A helical minibinder against an archaeal 4Fe-4S domain-containing protein

The target was a 4Fe-4S domain-containing protein from Archaea, or possibly one domain of it. Its site combined a nonpolar patch of strand and helix residues with neighboring loops that offered acidic, aromatic and backbone groups. Every structure and outcome described here was computed, and none was measured.

Target sequence: MEISAITAPKAAGMDSLVSRVVTDPEMREIAEDMRRIGKERDDLGFVRDGNNLMESDALLLIGTKEHSGLGLDCAACGFESCKEFNEAEEIDFEFGGPNCIFKLLDLGIALGSAAKTAAIHNVDSRIMYRIGVSARRLNFLDATIVIGIPLSAEFKSPYFNRET

Starting binder, 83 residues: SILLHVYTKAAERLARRYLAAGSDRERERIRQQIKTTGFNMLPVMRDSGIHRTLQELALDMDVSDDGRAVLMRTFAEVTRAAQ

In the starting model, the binder's first helix laid I2, L3 and V6 across the target patch, which included V21, A58, V123 and L151. Its second helix reached target H121, N122 and F155. A script chose edits to the best design so far, called the reference, which was initially the starting binder.

The first candidate, Y7E/Q33L, came out far behind in the prediction. Binder Y7 had hydrogen-bonded to the backbone of target H121 and rested on V123, while binder Q33 lay against target F155. The candidate had no reliable placement. Trading a ring for a charge beside nonpolar V123 may have hurt, but the edits were not separated.

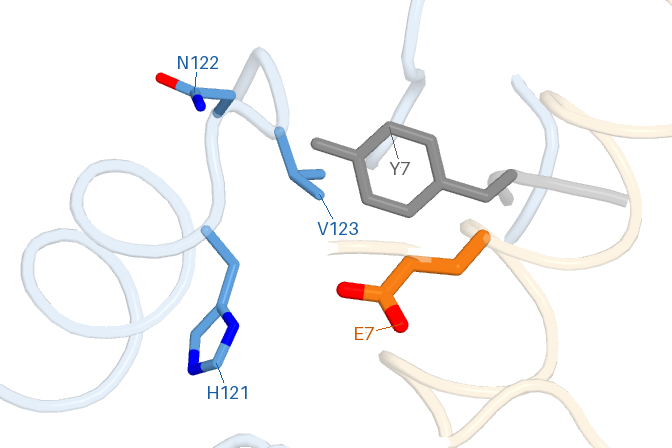
Y7E beside target H121, N122 and V123, with the old side chain gray, the new one orange and target residues blue. Dashes in these pictures mark polar contacts in a single prediction; the text follows the consensus of the predictions, so the two can differ.

L3A/Y7F/Q33N/P43T also fell far behind, leaving the binding mode uncertain. Alanine would fill little of the space that binder L3 occupied among target I6, A118, H121 and V123, and phenylalanine lacked the hydroxyl of Y7. Either loss could have mattered, as could the two edits in the second helix.

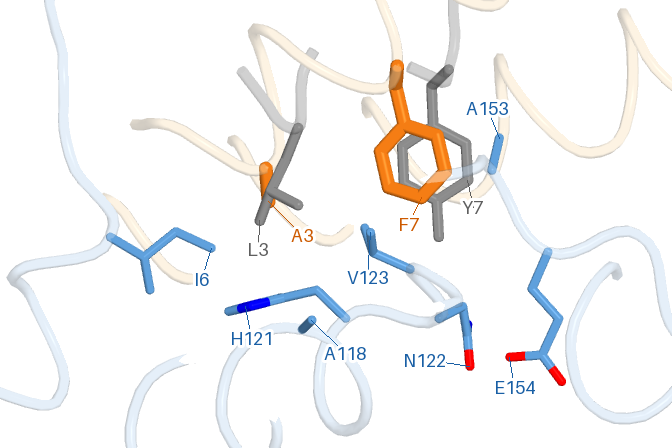
Y7F and L3A with target I6, A118, H121 and V123.

Y7H/D60E came out ahead in the prediction and became the reference. Binder H7 kept the backbone hydrogen bond to target H121 and the contact with V123, so a smaller polar ring could fill tyrosine's role. Binder N40 gained packing against target N122, while position 60 had no lasting target contact before or after. Neither edit could be credited alone.

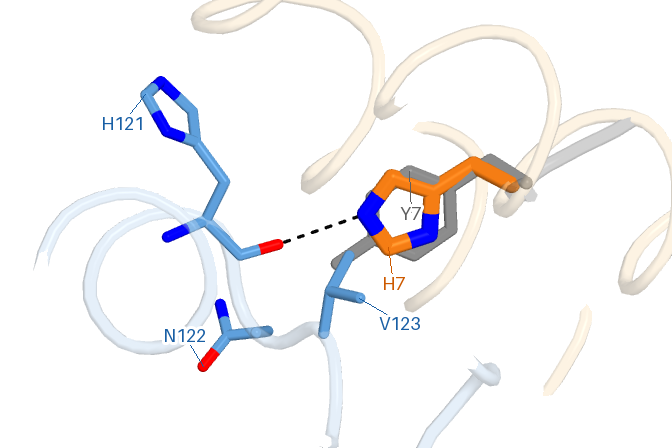
Y7H beside target H121, N122 and V123.

With L14Y/P43Y, the prediction stayed about level. Binder Y14 retained leucine's packing on target F155 and added a hydrogen bond to its backbone. Binder Y43 lay against target I120 and H121, where proline had only grazed H121, and binder R17 gained a salt bridge to target E154. The added contacts brought no clear advantage, and the edits were dropped.

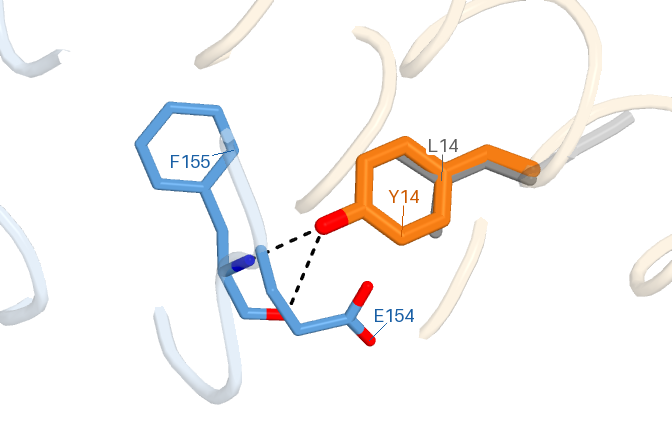
L14Y beside target E154 and F155.

L14M/V44S finished far behind the reference. Binder M14 still touched target F155, but S44 lost valine's contact with target H121. The binder's hydrogen bonds from N40 to target N122 and from D47 to target H121 disappeared, along with the packing of T36 on F155. Although binder A10 and T37 gained contacts, the pattern suggested that a small polar residue at 44 had loosened the second helix's hold.

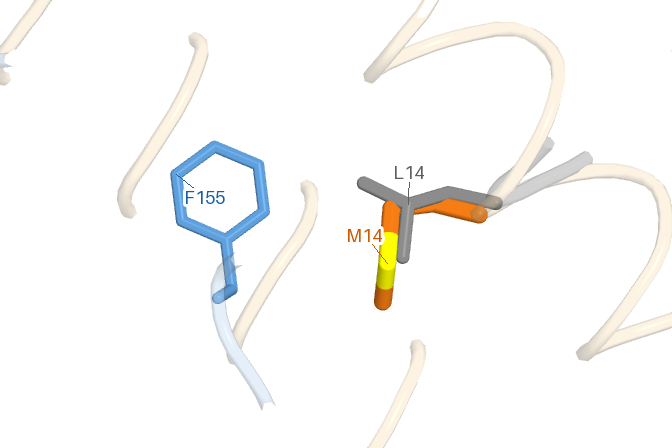
L14M beside target F155.

The prediction put I2F/H5P/Q33E/V44F far behind, with no dependable pose. Binder I2 had fitted against target V21, A58, L60 and L151, and binder H5 had touched target T23 and hydrogen-bonded to the backbone of D57. Proline might have distorted the first helix, and phenylalanine might have crowded position 2 or 44.

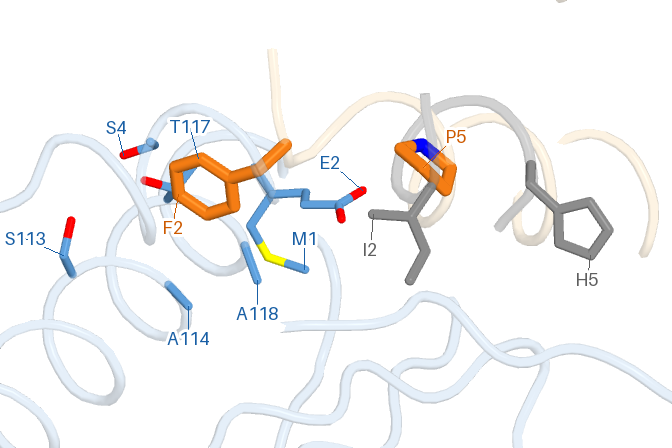
I2F and H5P laid onto the reference pose, with target M1, A114, T117 and A118.

A10L/T74V moved ahead in the prediction and was carried forward. Binder A10 had scarcely reached target A153, whereas leucine lay against A153, E154 and F155. Binder R13 and R17 both gained salt bridges to target E154. Position 74 remained without steady target contact, so filling the space beside the target loop was the likelier explanation, though A10L was not tried alone.

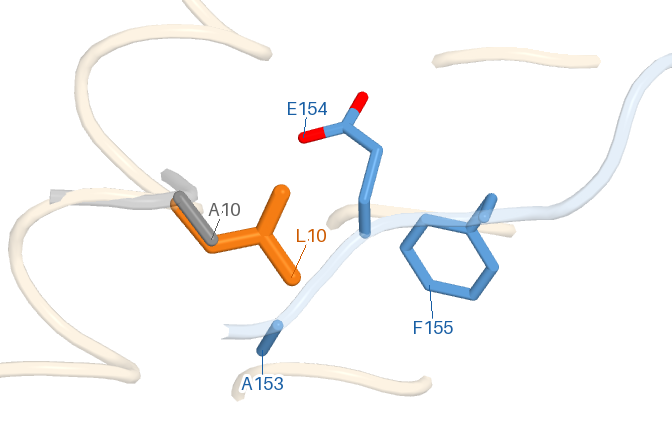
A10L beside target A153, E154 and F155.

Next, L3M/K9Y/R17M/D47N came out far behind and could not be placed with confidence. Binder L3 had nestled among target T117, A118, H121 and V123, and binder K9 had lain against target D57. Methionine at 17 could not keep the salt bridge to target E154, and asparagine at 47 removed the charge from a hydrogen-bond partner of target H121. Any of these changes might have contributed.

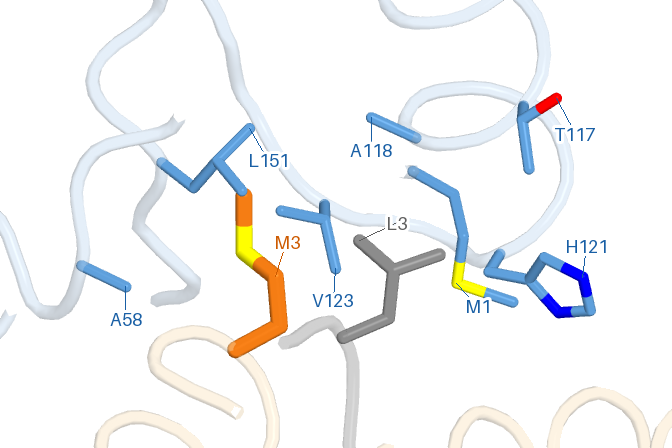
L3M laid onto the reference pose, with target T117, A118, H121 and V123.

H5Q/L14H/R29L/T36V trailed the reference by a wide margin. Binder Q5 only brushed target V21 and T23, and L29 lost arginine's faint contact with target P158. Binder L10, H14, Q33 and V36 all lacked the reference's packing on target F155, and binder R13 lost its hydrogen bond to the backbone of target A153. Losing the enclosure around F155 probably outweighed a new hydrogen bond from binder K9 to the backbone of target D57.

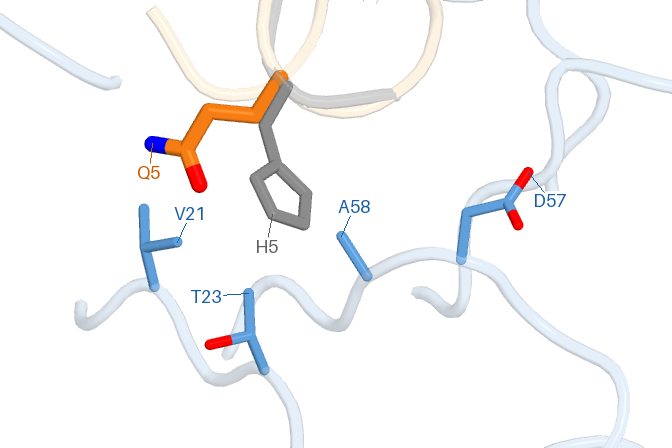
H5Q beside target V21, T23, D57 and A58.

L3R/V6A/R13Q/S48E landed far behind in the prediction, without a trustworthy pose. Arginine at 3 brought charge to a largely nonpolar contact, and alanine shortened binder V6, which had touched target D57, V123 and L151 through A153. Glutamine could not reproduce the salt bridges from binder R13 to target D57 and E154. All were plausible costs, whereas binder S48 had no steady contact to lose.

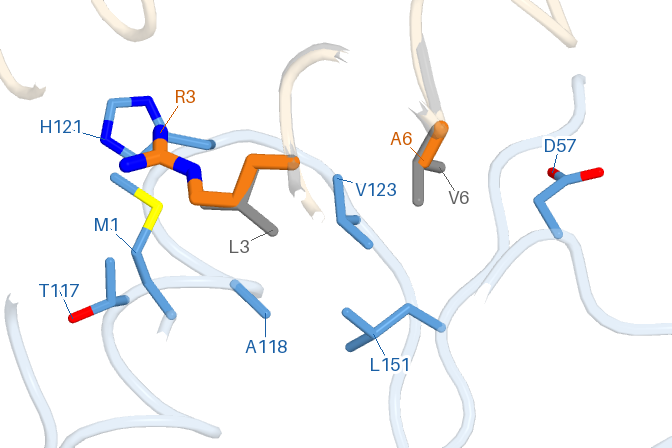
L3R and V6A laid onto the reference pose, with target D57, H121, V123 and L151.

P43A/A81E came out roughly even and was not kept. Like proline, binder A43 merely grazed target H121, and position 81 in the fourth helix made no regular target contact in either form.

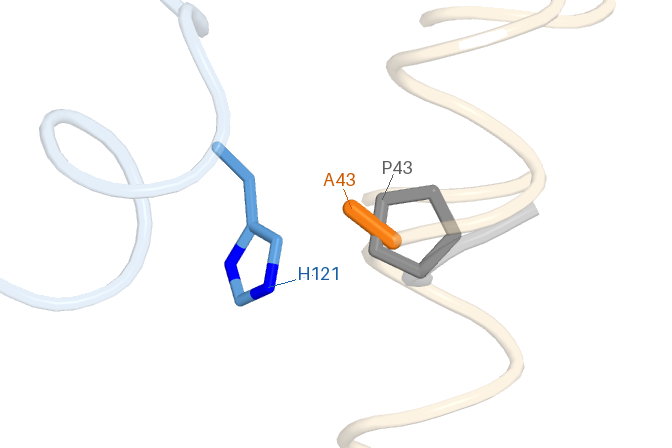
P43A beside target H121.

The candidate K9E/R13N dropped far behind, and its position on the target was unresolved. Glutamate replaced the binder lysine lying against acidic target D57, while asparagine removed the charge that had bridged target D57 and E154. Together, the edits suggested that this edge of the site favored positive charge.

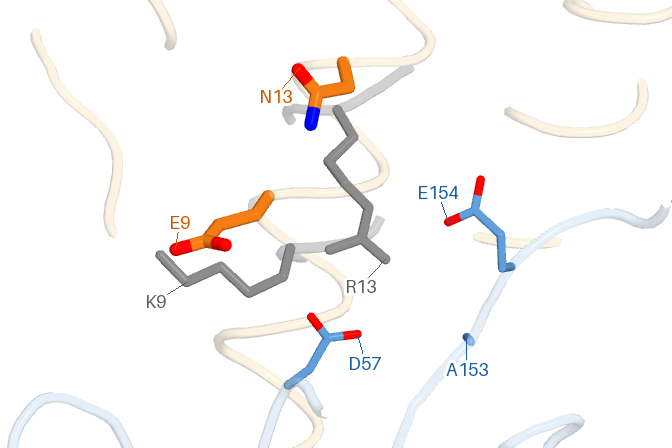
R13N and K9E laid onto the reference pose, with target D57, A153 and E154.

For L3W/K9A/L14F/R17K, the prediction again fell far behind and gave no reliable arrangement. Tryptophan may have been too bulky for the space held by binder L3. The other edits shortened the binder side chain beside target D57, enlarged one against F155 and altered a salt-bridge partner of E154, so the cause remained open.

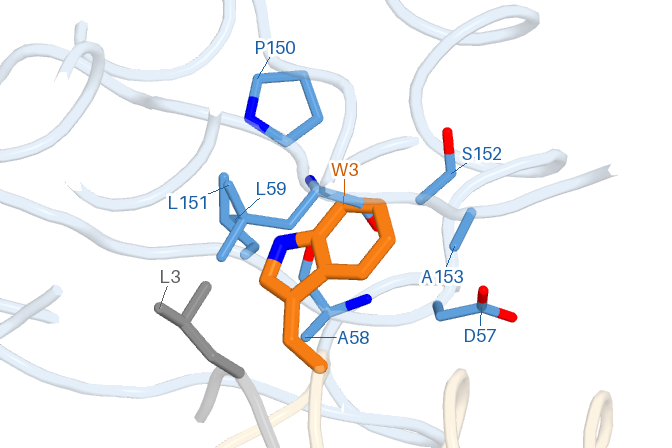
L3W laid onto the reference pose, with target D57, A58, L59 and L151.

K9F/T36V/P43S/D47Y ended far behind as well, lacking a confident placement. It removed the binder's positive charge beside target D57, altered a contact with F155 and replaced D47, the hydrogen-bond partner of target H121, with a large ring. Lost polar complementarity was one possible reason.

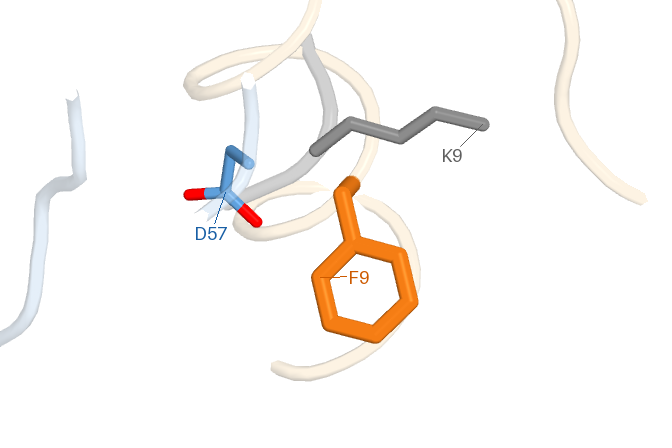
K9F laid onto the reference pose, with target D57.

P43A/L57V/V63I/A81E came out ahead in the prediction and became the reference. Binder A43 still only skimmed target H121, and the other edited positions made no steady target contact. Because P43A/A81E alone had been level, the gain pointed to L57V in the third helix, V63I in a loop, or their combination with that pair. The contacts did not explain it.

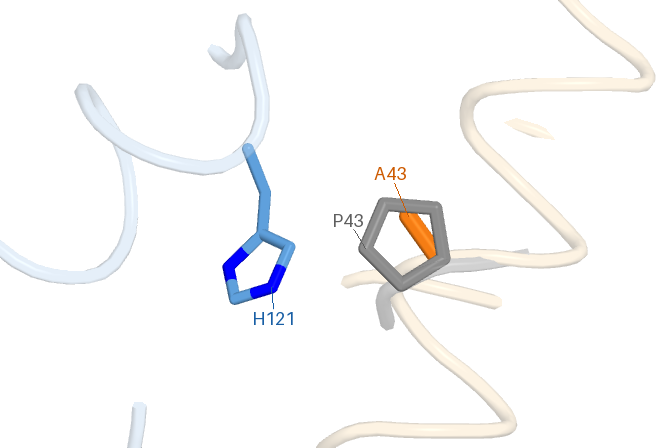
P43A, as modelled in this candidate, beside target H121.

That candidate was the best overall and stood far ahead of the start in the prediction, with a confidently modelled interface. It carried Y7H/A10L/P43A/L57V/D60E/V63I/T74V/A81E.

Final binder: SILLHVHTKLAERLARRYLAAGSDRERERIRQQIKTTGFNMLAVMRDSGIHRTLQEVALEMDISDDGRAVLMRVFAEVTREAQ

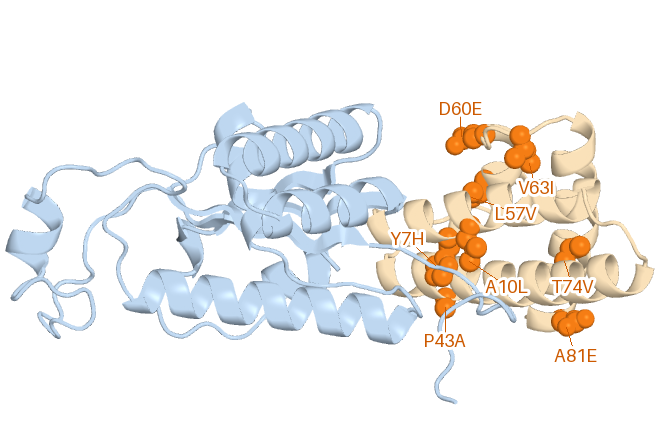
The final complex, with the target pale blue, the binder pale orange and side chains that differ from the start as orange spheres.

For this target, the predictions favored aliphatic side chains of moderate size at binder I2, L3 and V6, covering the nonpolar patch. Binder position 7 suited a ring able to hydrogen-bond to the backbone of target H121. Binder L10, L14, Q33 and T36 enclosed target F155, while basic K9, R13 and R17 complemented target D57 and E154. On the second helix, the favored designs kept nonpolar V44 against target H121, with polar N40 and D47 hydrogen-bonding to target N122 and H121.

The predictions disfavored candidates that put charge or bulky rings on the nonpolar patch, proline in the first helix, or serine at binder position 44. The same held for those that stripped positive charge from the acidic edge or uncovered target F155. Since edits always came in groups, these preferences were inferences rather than tests of single residues.